A nanobody against a Runella nucleotidyltransferase domain

Let's begin with a phenylalanine that sits on a helix of our target and offers its greasy ring to an approaching binder. The target is a polymerase beta nucleotidyltransferase domain-containing protein from Runella, and the binder is a nanobody. Nothing here is measured in the lab: the structures and binding effects are all computational predictions.

Here is the target: MQSLTTIIQYLENSLFFQTYNLEKIGIFGSVAREEDANDLDLLIDGDPSDFKKWIQFKEKIEADLAIKVDIMFEKYADPIILYRAKKDLIYATRH

And here is the starting nanobody: EVQLVESGGGLVQTGDSLRLSCAASGSVGRIDYMAWFRQAPGKQRELVARVSSSGSTTYADFAKVRFTISRDTAKQTVYLQMSSLRPEDTAVYYCAVLTMGFLYWGQGTQVTVSS

In silico complex, binder last:
């Protein structure tokens, strides 16, 4: 299992921000709480309708980190789930 | 967790019709839209069609005349009716679902159109 620090460094050292036109990537759930995690939960401020873009994004991270990735799109998120996610939220940010 | 199961693919002749199905099961909440996309050999994945929760549809240019997307809300299933199939439509067809803010997609179903 990759640590939170390792995951943040991976995201910030990759070309994800430029390639996917992102300013930040949110990490929430068990990884953000530094607990044992079966998946990596990511919060994205982007347009989910570009399915090709987001499939490529998810698959790349899963391959590199060997962990299941769930992407939640903030614009469409269920309000209760988003409220819970924001309690733990840690951002990897564009440099 | 949401599971997507595509079906209906196969080998068909030029001019044939084929109906693809994709059923969503598991912890499926509010569905904001469902979609089909495809990937031909050596090509990038591309949108075929999308349908929103309100029934609003969007089609790729190549699909506007020959393909119809529809959904069965009670069964949480999306369909792609394909008519007048051409060899150029040969691809793996994937469905996708946006639910509760999360995007899921299936394993894909192969469609092969022989001349």

We number straight along each chain, without an antibody scheme. That phenylalanine is the target's F51, and the binder's Y33, A35, A96 and L103 gather around it. The binder's CDR3 loop reaches the target's strand from D70 to F73, while its framework meets helix residues K52, I55, K58 and E59. Each new design is made from the best so far, which we'll call the working design, and compared with it.

We start with R30M, in CDR1. Judged against the working design, this variant's predicted hold on the target is looser. The arginine donates a hydrogen bond to the backbone of the target's Y76. Methionine's side chain cannot do that and finds no steady contact instead, which probably explains the loss. We keep R30.

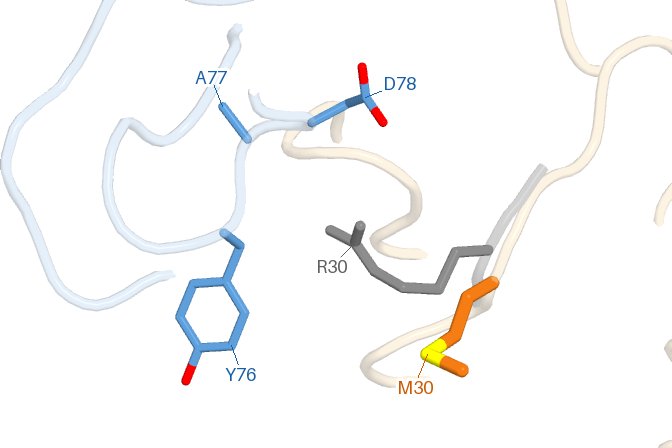
R30M near the target's Y76, A77 and D78, with the old side chain gray, the new one orange and target residues blue. Here and below, any dashes link polar atoms that lie close in one sampled model; some don't hold up in repeat predictions, and the text doesn't count them.

After M100S, in CDR3, the binder is predicted to hold on about as tightly as the working design does. Methionine rests against the target's D78 and I81, whereas serine only grazes Y76, A77 and D78. That packing seems to be worth little, but with nothing gained, M100 stays.

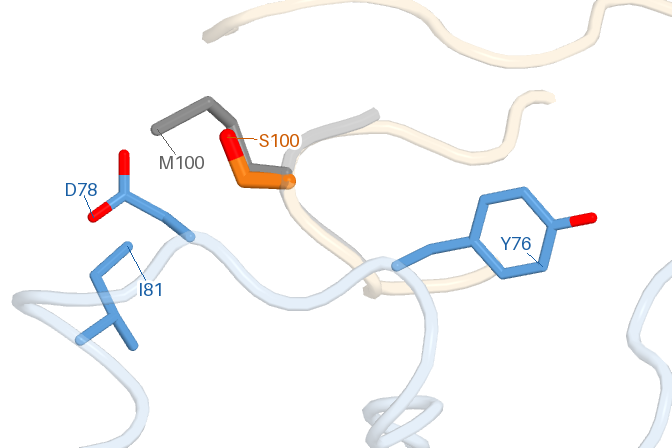
M100S beside the target's Y76, D78 and I81.

For the Y33F variant, in CDR1, we'd expect binding to be stronger than the working design's. Tyrosine lies against the target's F51, and phenylalanine keeps that contact while adding P48. The binder's M100 also gains a backbone hydrogen bond with the target's D78. Shedding the hydroxyl may let the ring settle more comfortably among nonpolar neighbours. We carry Y33F forward.

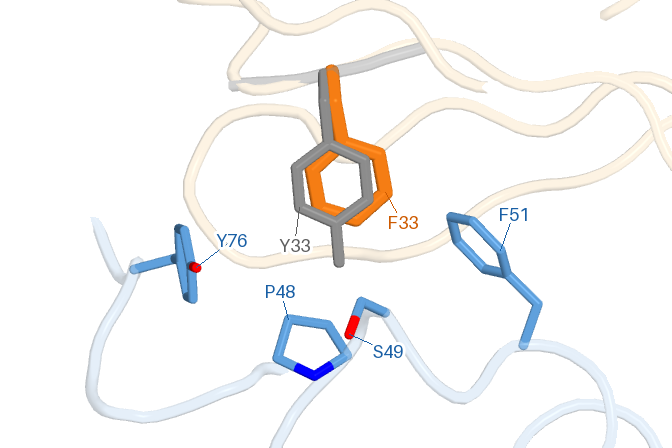
Y33F with the target's P48, S49, F51 and Y76.

Now take A35D, also in CDR1, whose predicted binding is stronger than the working design's. Both alanine and aspartate touch the target's F51, and the differences lie around them. The binder's F33 trades the target's P48 for Y76, its L103 trades F73 for W54, its L98 gains F51, and its R45 loses I55. A carboxylate is an odd partner for a phenyl ring, and these contacts don't clearly explain the gain. A35D joins the working design.

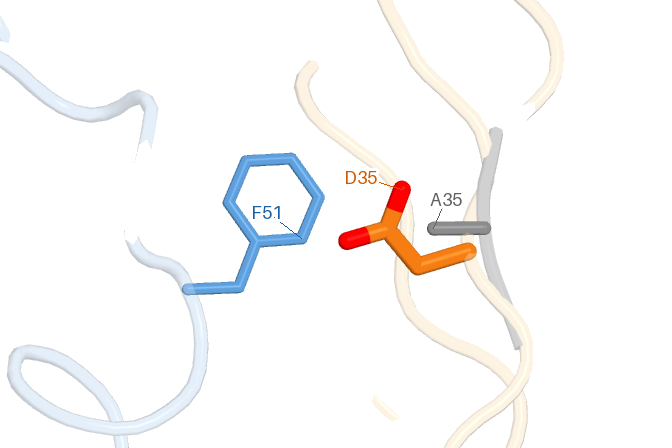
A35D next to the target's F51.

Were the binder to take on M100S in this new setting, the predicted result would be essentially no change in binding. Serine gives up the packing against the target's D78 but keeps the backbone hydrogen bond to it, which needs no particular side chain. The binder's R30 also loses its bond to the target's Y76, so that bond is evidently not always decisive. We stay with methionine.

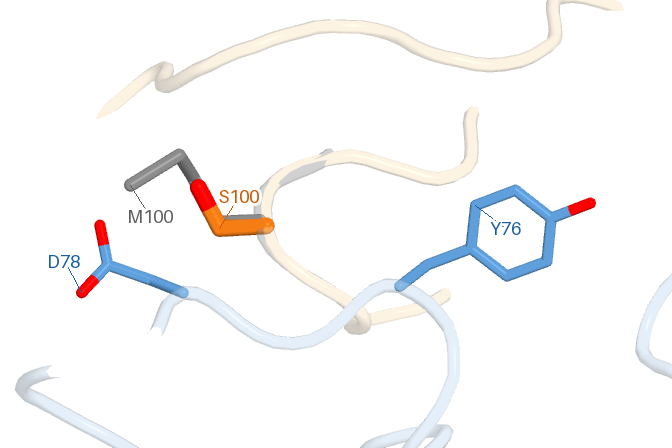
M100S alongside the target's Y76 and D78.

Next come L98I and L103F together, both in CDR3. Against the working design, their modelled hold on the target is far looser. L98 nestles among the target's P48, F51, F73 and Y76, but isoleucine, branching closer to the backbone, reaches only F51. At binder position 103, phenylalanine keeps the target's F51, exchanges W54 for F73, and adds a backbone hydrogen bond with I71. The lost packing at 98 is a plausible culprit, though we can't separate the edits. Both leucines stay.

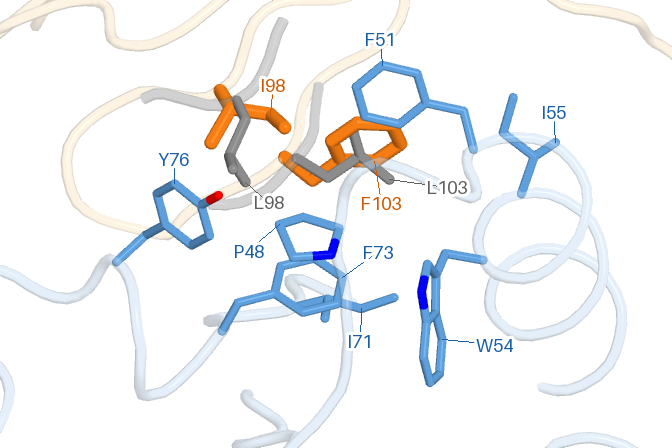
L98I and L103F among the target's P48, F51, W54, I71, F73 and Y76.

With F33M in CDR1 and A96L in CDR3, the binder is expected to grip more tightly than the working design does. Position 33 leaves the target's F51 and Y76 to rest on S49, while leucine at 96 keeps alanine's contact with F51 using a larger side chain. The binder's D35, L98 and L103 come off that ring as its framework L47 comes onto it, and its R45 and M100 regain the target's I55 and I81, respectively. Perhaps F51 is now more snugly enclosed, but neither edit can claim the credit alone. Both go forward.

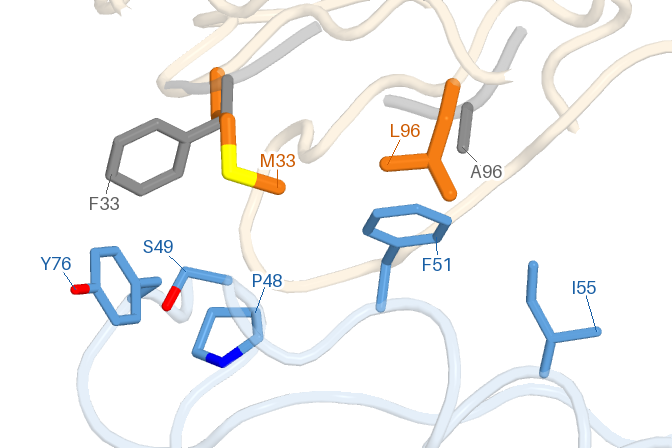
F33M and A96L with the target's P48, S49, F51, I55 and Y76.

For G101Y, in CDR3, we'd expect binding to be much weaker than the working design's. The glycine makes backbone hydrogen bonds with the target's F73 and Y76, and with tyrosine there, no reliable bound arrangement emerges. Glycine can approach closely and bend in ways other residues resist, and either property could matter here. We retain it.

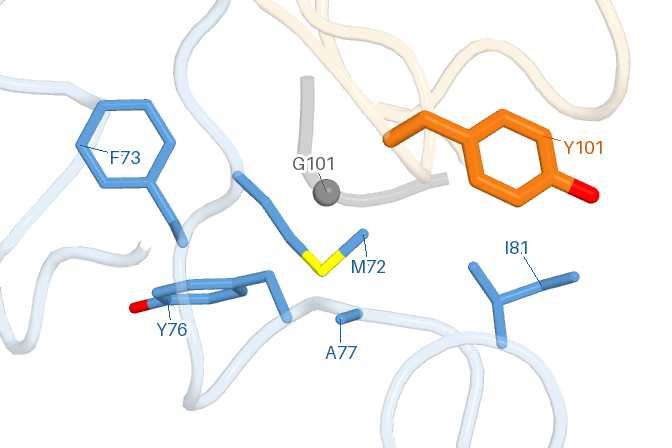
G101Y near the target's M72, F73, Y76, A77 and I81.

Consider now the CDR3 pair L96P and G101F, for which computed binding is far weaker than the working design's. We start with leucine against the target's F51 and glycine bonded to F73 and Y76, and end without a trustworthy placement of the binder. Proline could distort the base of the loop, though replacing the glycine might be enough by itself. Neither edit is kept.

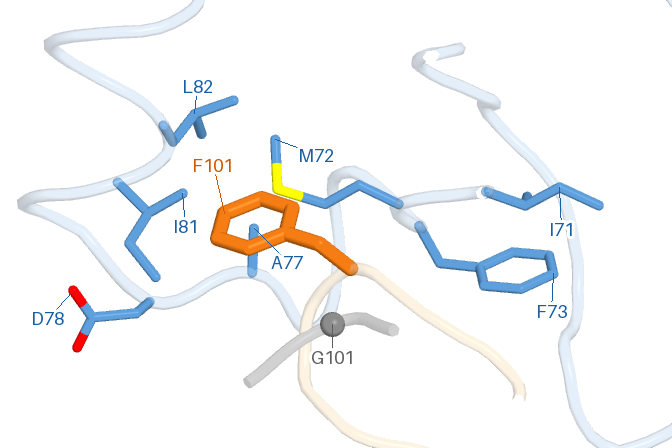
G101F, with the variant laid onto the earlier design's pose, near the target's I71, M72, F73, A77 and I81.

If the binder took on L103W, the predicted result would be a large loss of binding. In the working design this leucine touches only the target's F73, while tryptophan spreads over P48, F51, W54, I55 and F73. The binder's W105 gains F51 too, but its F37 loses I55 and its R45 loses packing on K52 and I55. The bulky ring may be wedging the framework away from the helix, so touching more needn't mean fitting better. L103 remains.

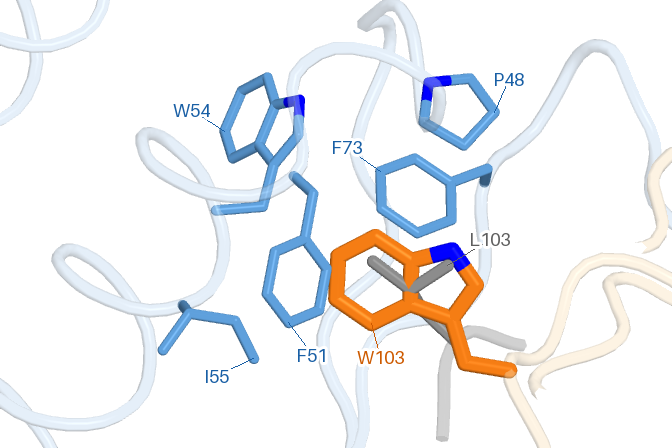
L103W among the target's P48, F51, W54, I55 and F73.

Set beside the working design, the G101M variant has a far looser predicted hold. Where glycine bonds to the backbone of the target's F73 and Y76, methionine leaves us with no dependable model of the complex. It is flexible and has no ring, so the trouble seems to extend beyond aromatic bulk. Glycine stays.

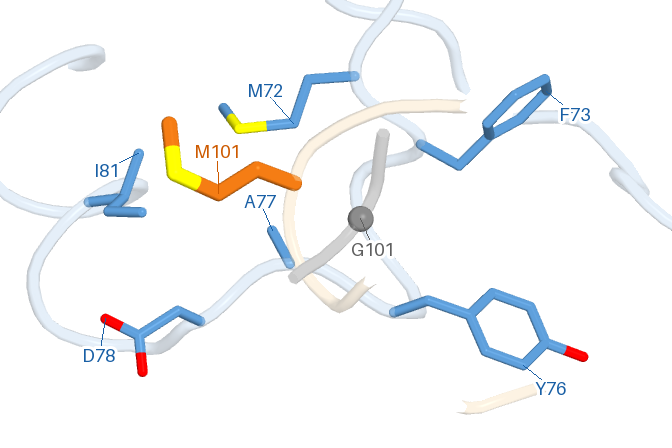
G101M, with the variant laid onto the earlier design's pose, near the target's M72, F73, Y76 and D78.

After M33Y and, in CDR2, R50N, the binder is predicted to hold on more loosely than the working design does. Tyrosine replaces methionine's packing on the target's S49 with packing on P48 and hydrogen bonds to the backbone of both. Meanwhile, arginine's packing and hydrogen bond to the S49 backbone disappear, and asparagine makes no lasting contact. The new bonds may not repay that loss, although the edits are entangled. We adopt neither.

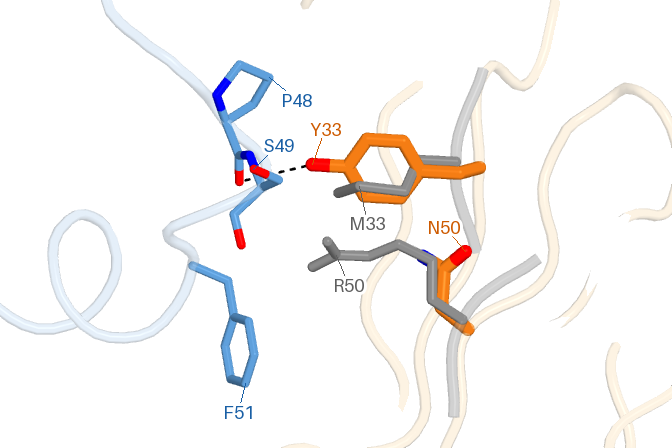
M33Y and R50N by the target's P48, S49 and F51.

With F102L, in CDR3, we'd expect much weaker binding than the working design's. Phenylalanine lies across the target's D70, I71 and M72, while leucine reaches only M72. Both are hydrophobic, so this strand probably calls for the breadth of a flat ring. We keep F102.

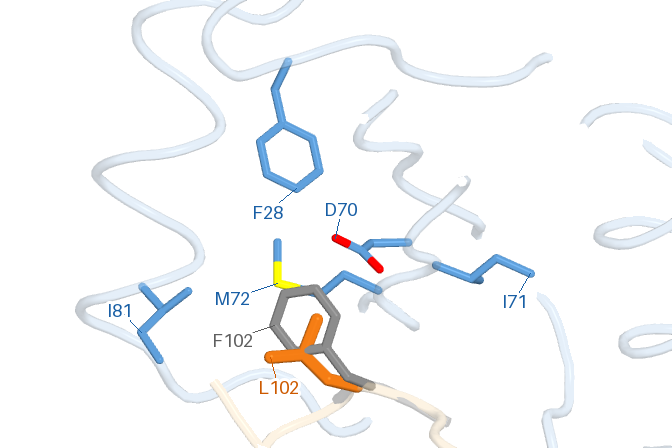
F102L with the target's F28, D70, I71, M72 and I81.

Here is R50S on its own, and its modelled binding is far weaker than the working design's. Serine keeps neither arginine's packing on the target's S49 nor its hydrogen bond to that backbone, and the binder's M33 loses S49 as well. Like asparagine, serine is polar but apparently too short to bridge the gap. R50 stays.

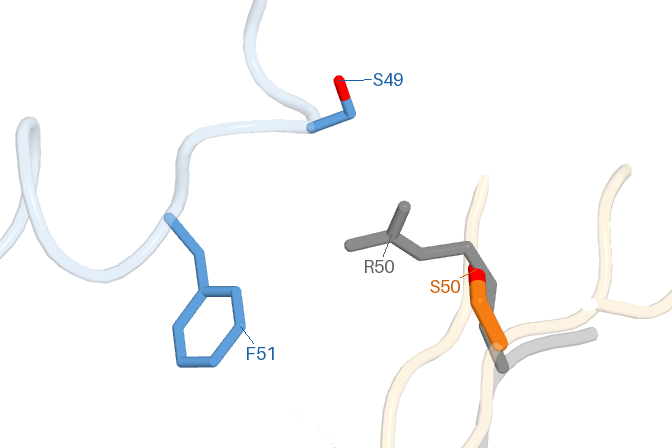
R50S near the target's S49 and F51.

Were the binder to adopt G101N, we'd predict a large loss of binding. In place of glycine's backbone bonds to the target's F73 and Y76, we again get no convincing complex. Asparagine is fairly small and tolerates many of glycine's unusual backbone angles, which suggests there is simply no room for a side chain. The edit is dropped.

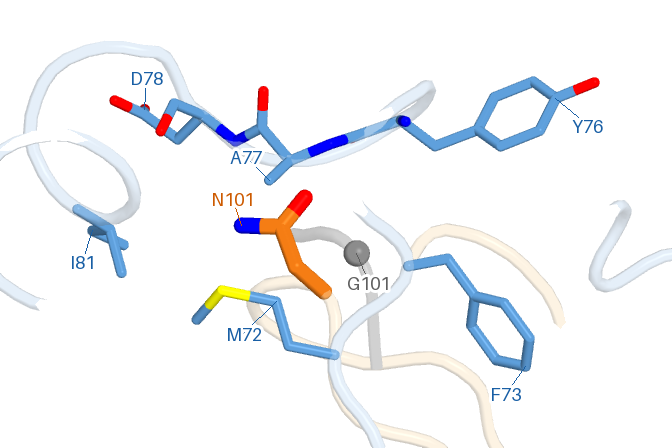
G101N near the target's M72, F73, Y76 and D78.

Judged against the working design, the M33N variant's computed hold is far looser. Methionine leans on the target's S49, whereas asparagine merely brushes F51. The binder's D35 and L103 return to F51, but its D32, F37 and R45 lose packing on the target's Y76, I55 and K52, respectively. A short polar side chain seems to fill this space poorly, unsettling contacts farther away. We keep M33.

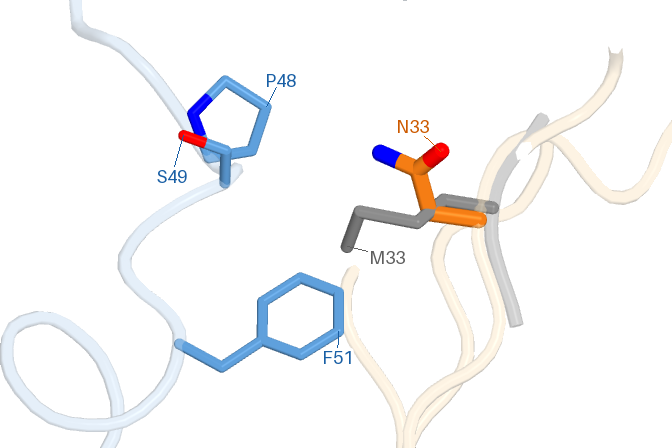
M33N beside the target's P48, S49 and F51.

After T58N, in CDR2, the binder is expected to hold on about as tightly as the working design does. Neither threonine nor asparagine makes steady contact with the target, which fits that indifference. T58 stays.

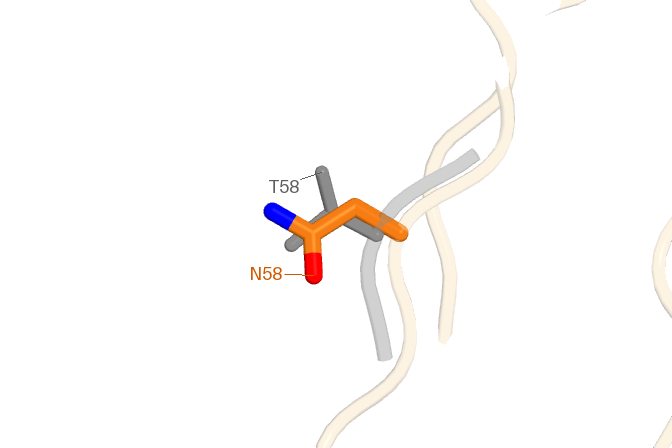
T58N, with no target residue close enough to be drawn.

The best design overall therefore carries Y33M (by way of phenylalanine), A35D and A96L. It is predicted to bind far better than the starting nanobody, with a confidently modelled interface.

Its sequence is: EVQLVESGGGLVQTGDSLRLSCAASGSVGRIDMMDWFRQAPGKQRELVARVSSSGSTTYADFAKVRFTISRDTAKQTVYLQMSSLRPEDTAVYYCLVLTMGFLYWGQGTQVTVSS

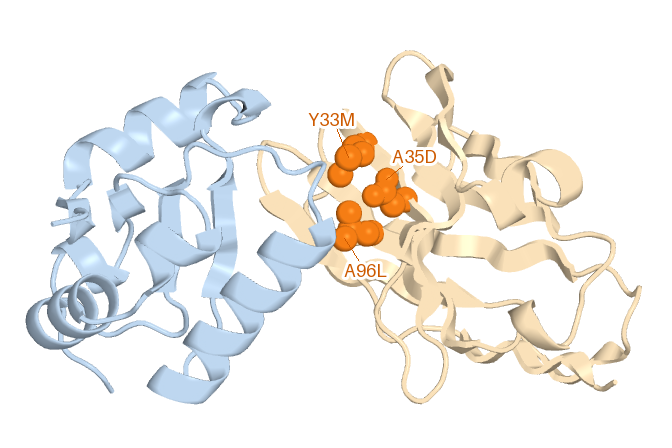
The whole final complex, with the target pale blue, the binder pale orange and side chains that differ from the start as orange spheres.

So what does this target want? The predictions favor hydrophobic side chains around its F51, supplied here by the binder's F37, L47 and L96. Nearby, they favor a sizeable nonpolar residue at binder position 33, with methionine accompanying leucine at 96, and aspartate over alanine at 35, for unclear reasons. They favor long arginines at 50 and, less decisively, 30, reaching the backbone of the target's S49 and Y76. In CDR3 they favor glycine at 101, an aromatic ring at 102 to cover the target's strand, and the leucines at 98 and 103.

The binder's F37, R45 and W105 cover the target's I55, with R45 forming a salt bridge to E59, though these positions are never varied. Binder positions 58 and 100 tolerate the small polar residues tried. What the predictions tell us to avoid is a side chain at 101, tryptophan's bulk at 103, a smaller residue at 102, and short polar replacements at 33 or 50.